Researcher: The target is a PilZ domain-containing protein from Cytophagales, possibly a single domain of it. Its site is a set of beta strands and neighbouring loops, and our binder is a 67-residue minibinder.

Target sequence: MSFPTGGFFNIEKVVEIPYNLEYGGFRRLLLTGRVDFGIVKMGDILCIPLKSGMHYHQRIHGIQLMRDQLNEATPDNNTVSLVFRSPEVKTEDIKTDLAYVMPLAY

Starting binder: MITITIELRPRGSRFSLDATLRYAEGELKASVRGRSDDGDAEDLYEFAVLDVAQELLAELERRERRR

Co-folded model of the target and the binder:
Amino acid sequence: MSFPTGGFFNIEKVVEIPYNLEYGGFRRLLLTGRVDFGIVKMGDILCIPLKSGMHYHQRIHGIQLMRDQLNEATPDNNTVSLVFRSPEVKTEDIKTDLAYVMPLAY
Amino acid sequence: MITITIELRPRGSRFSLDATLRYAEGELKASVRGRSDDGDAEDLYEFAVLDVAQELLAELERRERRR
């Protein structure tokens, strides 16, 4: 369980894997970057900055380091990809900036 | 923004997957082949998709560092 300030994830790349009927017909969003501080865990809700200045939040579906799936990521893991299922925002609206884990007390 | 498009070609207990990563300056391509012997093929394909995506993103980062 994370402390109230949780993890901070600096988004370096926004990657879209569009709809494909052959493997289940669902999209994936990948946010590639680094954990700047704290811990980012599987199942955390990430508050993702938008270019509009608003935040969009979605639960983390996967954490990928190369070919490995991780249960958590810290600054020591260097570059990882956070995997999300079908986002409800346009991927071009996501800002490559600092995202953060939603505090547990919410 | 980066888009990775997937062409998946299943053939019985085997499959091939061709991926194209498009970014501002061009595109990168990779392929992977595998077997779908057991279980839910959709889960297996998802792992293969993420695998090739990470390979393409690693190659992109390598090229960005050398420019």

Modeller: Every structure and change in binding here is computed, not measured. The binder's first strand pairs with a target strand through backbone hydrogen bonds, while its helix lies across the site. Each variant is compared with the parent sequence, the best design so far, and its mutations carry forward only if it does better.

Researcher: Would mutating the binder's isoleucine 4 to valine, glutamate 42 to methionine and leucine 57 to glutamine help or hurt its grip?

Modeller: It is predicted to weaken binding greatly. In the parent sequence, strand residue Ile4 and helix residue Leu57 both rest on target Val15, and Glu42 meets target Gly24. The variant cannot be placed reliably, so a mismatch between polar glutamine and that nonpolar valine is only a guess.

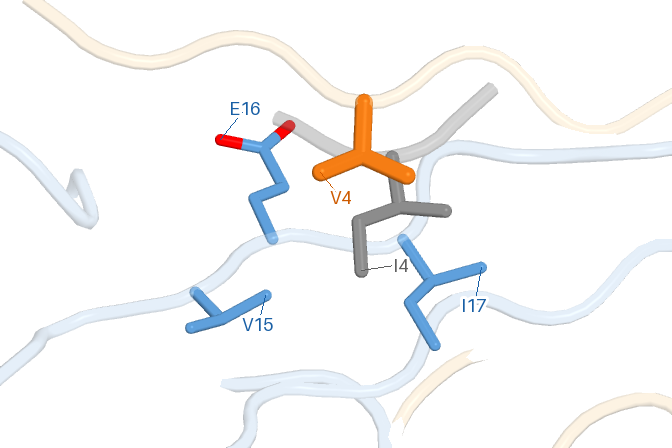
Isoleucine 4 to valine, overlaid on the parent's pose, with the old side chain gray, the new one orange and target Val15, Glu16 and Ile17 blue. Dashes in these pictures mark polar contacts in a single prediction; the text follows the consensus of the predictions, so the two can differ.

Researcher: Does isoleucine 4 to alanine with phenylalanine 47 to methionine give the target a stronger partner?

Modeller: No, a weaker one in the model. Ala4 keeps the backbone hydrogen bond to target Glu16 but no longer reaches Val15, and Met47 on the helix loses target Gln69. Binder Leu50 and Gln54 also lose packing, suggesting a generally looser fit.

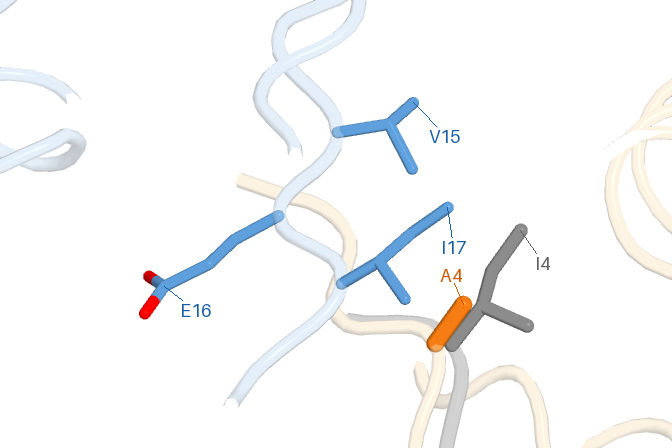
Isoleucine 4 to alanine beside target Val15, Glu16 and Ile17.

Researcher: What happens when the binder carries leucine 57 to tyrosine and leucine 60 to methionine?

Modeller: Predicted binding deteriorates sharply. These helix leucines lie against target Val15 and Lys13, respectively. A tyrosine ring may be too bulky there, but there is no dependable pose to confirm it.

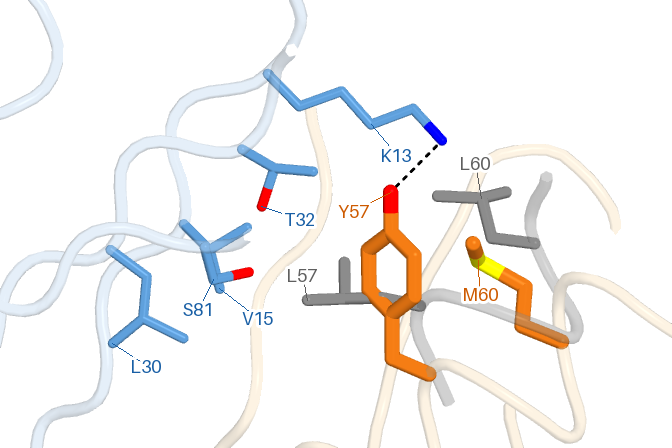
Leucine 57 to tyrosine and leucine 60 to methionine near target Lys13, Val15 and Leu30.

Researcher: Tell me what aspartate 40 to glutamate, glutamate 42 to proline and aspartate 43 to glutamate do to affinity.

Modeller: They leave computed affinity about unchanged, so we keep the parent sequence. All sit around the start of the helix. Positions 40 and 43 have no lasting target contact before or after, and the contact Pro42 gives up with target Gly24 seems dispensable.

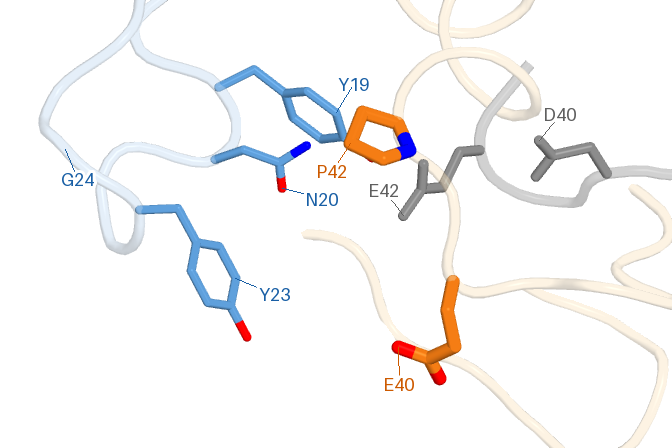
Glutamate 42 to proline and aspartate 40 to glutamate near target Tyr19, Asn20, Tyr23 and Gly24.

Researcher: What if we go with methionine 1 to serine and isoleucine 6 to valine?

Modeller: Predicted binding improves, and this becomes the parent sequence. At the binder's tip, Ser1 only grazes target Thr91, where methionine packed. On the strand, Val6 keeps the backbone hydrogen bond to target Asn20 and the contact with Tyr23, and adds packing against Asn20. It may fit that loop better, though either mutation could be responsible.

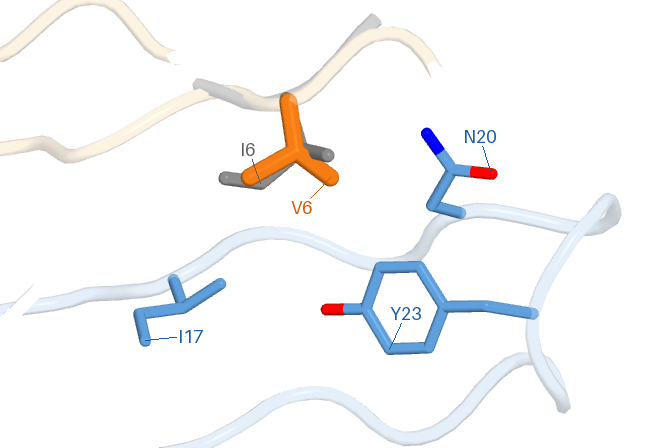
Isoleucine 6 to valine beside target Ile17, Asn20 and Tyr23.

Researcher: Would phenylalanine 47 to tryptophan with leucine 60 to arginine change the binder's grip?

Modeller: Yes, it is expected to weaken binding greatly. Trp47 only brushes target Gln69, which phenylalanine rested on. Arg60 replaces packing against target Lys13 with a nearby positive charge, and binder Glu64 loses its salt bridge to that lysine. Repulsion plausibly contributes.

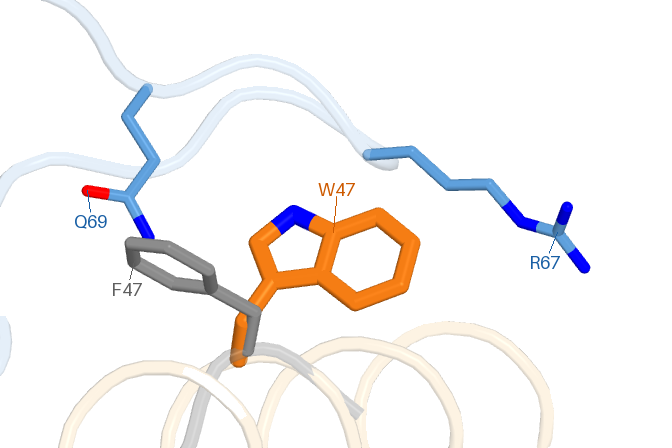
Phenylalanine 47 to tryptophan beside target Arg67 and Gln69.

Researcher: Could you check whether glutamine 54 to methionine with leucine 57 to isoleucine makes a stronger partner?

Modeller: Yes, a stronger one by prediction, and both mutations carry forward. Met54 on the helix trades a hydrogen bond to target Ser81 for packing there, keeps target Gln64 and Met66, and reaches Leu30. Ile57 stays on target Val15. A flexible, nonpolar side chain may suit the partly greasy patch around position 54.

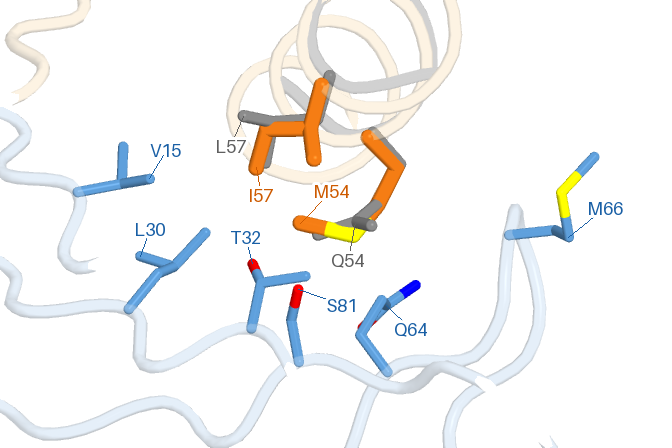
Glutamine 54 to methionine and leucine 57 to isoleucine with target Val15, Leu30, Gln64, Met66 and Ser81.

Researcher: What happens when the binder carries methionine 54 to glutamate and isoleucine 57 to leucine?

Modeller: Modelled binding deteriorates. Glu54 restores the hydrogen bond to target Ser81 but loses Leu30, while Leu57 still meets target Val15. That bond may not repay the cost of partly burying a charge.

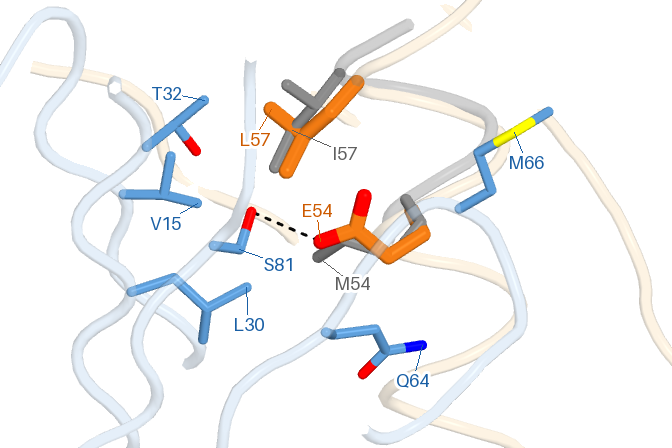
Methionine 54 to glutamate and isoleucine 57 to leucine with target Val15, Leu30, Gln64, Met66 and Ser81.

Researcher: Tell me what tyrosine 45 to aspartate and glutamate 64 to glutamine do to affinity.

Modeller: They lower predicted affinity. Helix position 45 has no stable target contact either way. Gln64 turns the salt bridge with target Lys13 into a hydrogen bond, so lost charge attraction may be part of the cost.

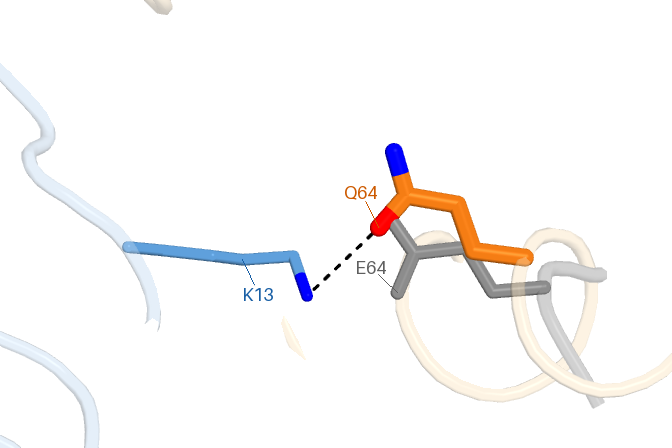
Glutamate 64 to glutamine beside target Lys13.

Researcher: What if we go with tyrosine 45 to glutamate and leucine 60 to isoleucine?

Modeller: Computed binding gets much weaker. Glu45 only skims target Tyr23, and Ile60 loses most of leucine's contact with target Lys13. These small shifts do not explain so large a drop.

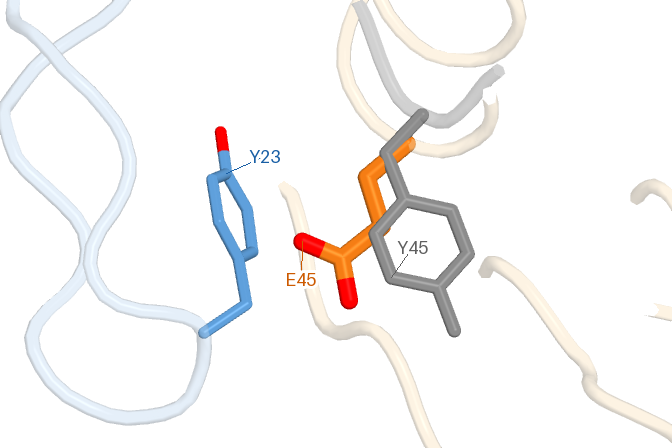
Tyrosine 45 to glutamate beside target Tyr23.

Researcher: Would glutamate 46 to arginine, glutamate 61 to arginine and glutamate 64 to glutamine help or hurt the grip?

Modeller: They are predicted to hurt it severely, leaving no trustworthy pose. The parent's helix bridges Glu46 to target Arg28 and Glu64 to target Lys13. Removing both acids probably outweighs any relief of repulsion between binder Glu61 and target Glu12.

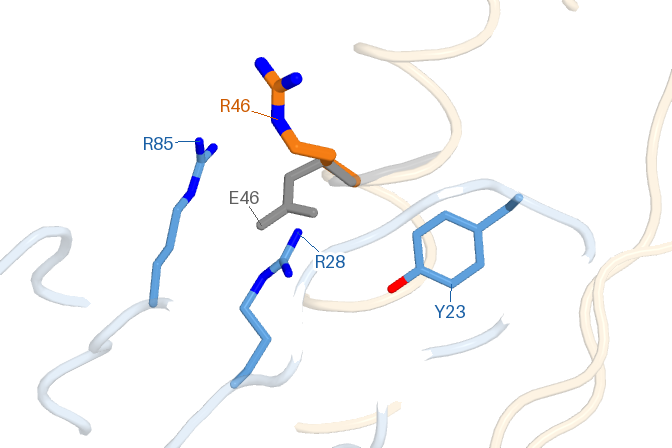
Glutamate 46 to arginine, overlaid on the parent's pose, near target Tyr23, Arg28 and Arg85.

Researcher: Do tyrosine 45 to leucine, phenylalanine 47 to leucine and aspartate 51 to glutamate make a stronger partner?

Modeller: No, a roughly equivalent one in the model, so the parent sequence stays. Leu45 gains packing on target Tyr23, Leu47 nearly loses target Gln69, and Glu51 preserves the salt bridge to target Arg67. Gains and losses may cancel.

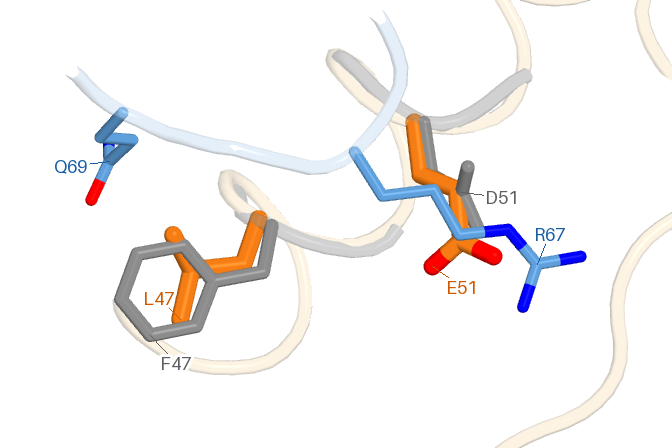
Aspartate 51 to glutamate and phenylalanine 47 to leucine beside target Arg67 and Gln69.

Researcher: What happens when the binder carries valine 49 to isoleucine and leucine 60 to tyrosine?

Modeller: Binding is expected to deteriorate. Ile49 on the helix keeps target Ile17 and adds Tyr19, and Tyr60 still lies against target Lys13. The contacts offer no clear reason, and touching more of the target is no guarantee of improvement.

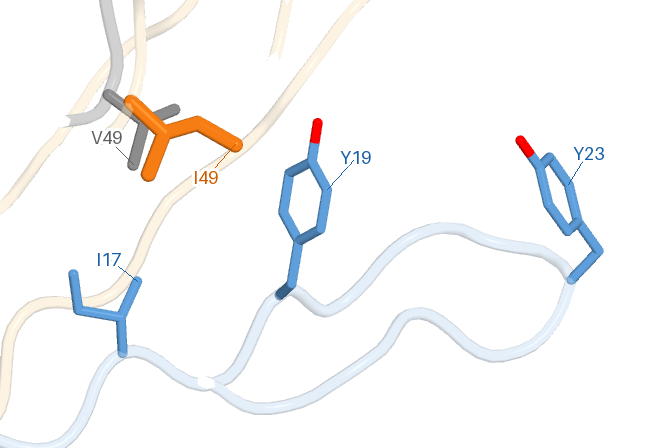
Valine 49 to isoleucine beside target Ile17, Tyr19 and Tyr23.

Researcher: Tell me what serine 1 to methionine and methionine 54 to glutamine do to affinity.

Modeller: They lower modelled affinity. Met1 makes only glancing contacts, where serine had no steady ones. Gln54 hydrogen-bonds to target Ser81 but loses Leu30, just as glutamate did. This again suggests a preference for nonpolar packing at 54, without isolating it.

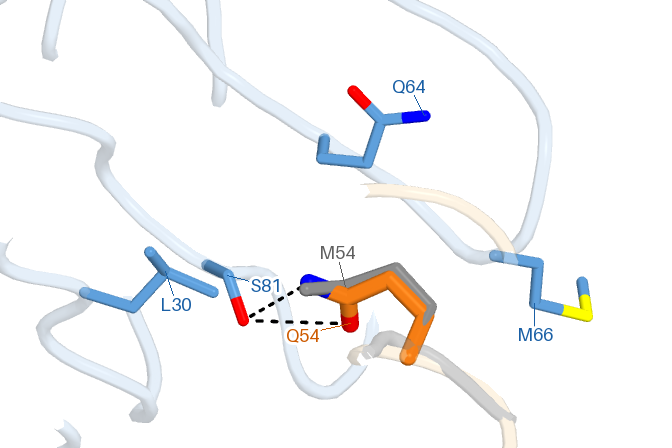
Methionine 54 to glutamine with target Leu30, Gln64, Met66 and Ser81.

Researcher: What if we go with isoleucine 2 to valine, isoleucine 4 to valine and phenylalanine 47 to threonine?

Modeller: Predicted binding gets weaker. The strands stay paired, but Val2 loses target Lys13, Val4 loses target Val15, and Thr47 loses target Gln69. Trimming all three probably removes too much packing.

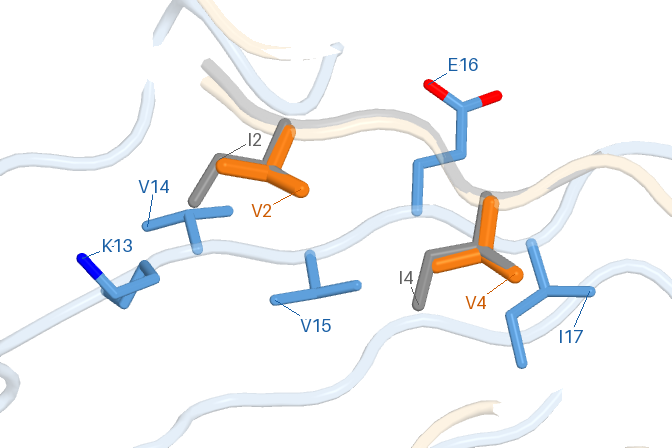
Isoleucine 2 to valine and isoleucine 4 to valine along target Lys13 through Ile17.

Researcher: Would glutamate 46 to glutamine, valine 49 to methionine and leucine 50 to tyrosine change the grip?

Modeller: Yes, they would weaken it, according to the model. Gln46 gives up the salt bridge to target Arg28. Tyr50 hydrogen-bonds to that arginine while staying on target Val83, and Met49 touches target Tyr23 as well as Ile17. These additions may not make up for the lost charge pair.

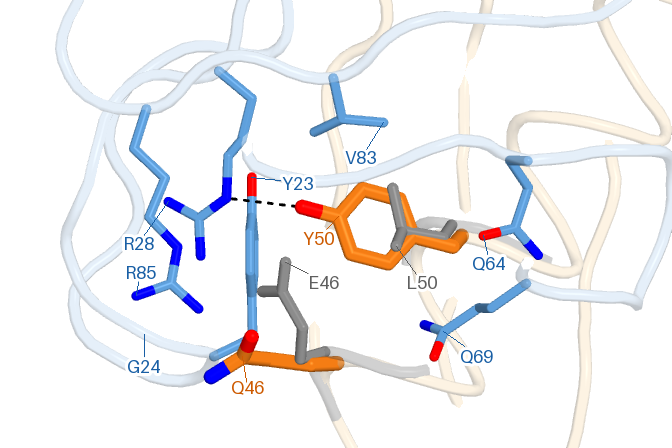
Leucine 50 to tyrosine and glutamate 46 to glutamine near target Tyr23, Arg28, Val83 and Arg85.

Researcher: Could you check whether isoleucine 4 to valine, valine 6 to glutamate and leucine 8 to isoleucine make a stronger partner?

Modeller: Yes, it is predicted to be stronger, and it becomes the parent sequence. Glu6 keeps the backbone bond to target Asn20, adds another hydrogen bond and packing there, and forms a salt bridge with target Arg28. Ile8 stays against target Tyr23 and gains a backbone hydrogen bond to it. Val4 loses target Val15 but remains paired with Glu16. The new polar contacts are the likeliest source of the gain.

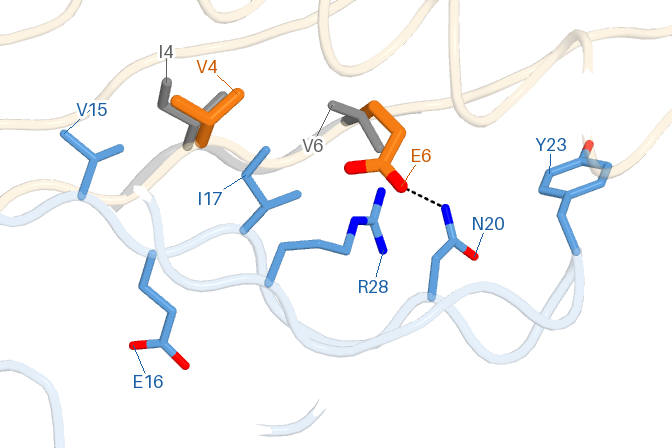
Isoleucine 4 to valine and valine 6 to glutamate with target Val15, Glu16, Asn20 and Arg28.

Researcher: What happens when the binder carries proline 10 to glycine and alanine 53 to lysine?

Modeller: Computed binding deteriorates sharply, and no convincing pose emerges. In the parent sequence, Pro10 rests on target Tyr23, and Ala53 just reaches target Ile17 and Leu30. Glycine may loosen the strand, and lysine may force a long, charged side chain into a nonpolar space.

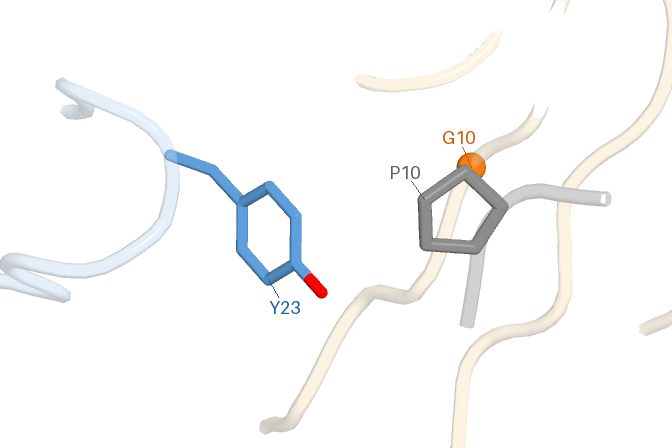
Proline 10 to glycine, overlaid on the parent's pose, beside target Tyr23.

Researcher: Which design is best overall?

Modeller: The one carrying Ser1, Val4, Glu6, Ile8, Met54 and Ile57. It is predicted to bind far better than the starting design, with a confidently modelled interface.

Final binder: SITVTEEIRPRGSRFSLDATLRYAEGELKASVRGRSDDGDAEDLYEFAVLDVAMELIAELERRERRR

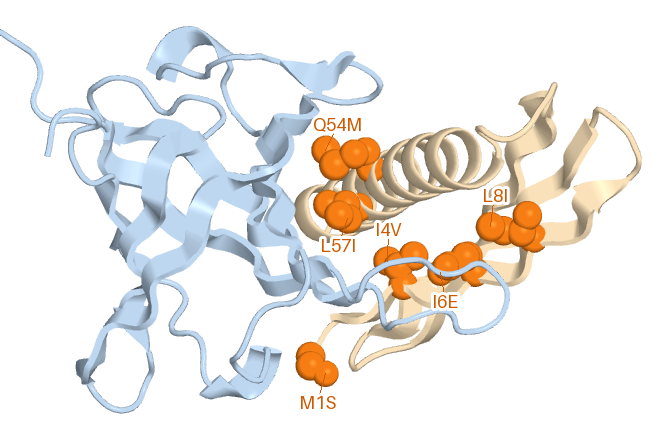
The final complex, with the target pale blue, the binder pale orange and side chains that differ from the start as orange spheres.

Researcher: What does this target want from a binder?

Modeller: Mutations always came in groups, so single-position preferences are inferences. The predictions favor a strand whose positions 2 and 4 pair with the backbone of target Glu16, followed by a glutamate at 6 reaching target Asn20 and Arg28, and Ile8 and Pro10 against target Tyr23.

Along the helix, they favor nonpolar side chains of moderate size: Val49 on target Ile17, Leu50 on target Val83, Met54 among target Gln64, Met66 and Ser81, Ile57 on target Val15, and Leu60 against target Lys13. Acids at binder positions 46, 51 and 64 pair with target Arg28, Arg67 and Lys13, respectively. Either acid seems acceptable at 51, and the start of the helix tolerates change.

The predictions disfavor variants that remove the acids at 46 or 64, put positive charge at 53 or 60, make 54 polar, make 57 polar or aromatic, or shrink several packing side chains at once. Every variant replacing Leu60 also fares worse, so they favor keeping that leucine.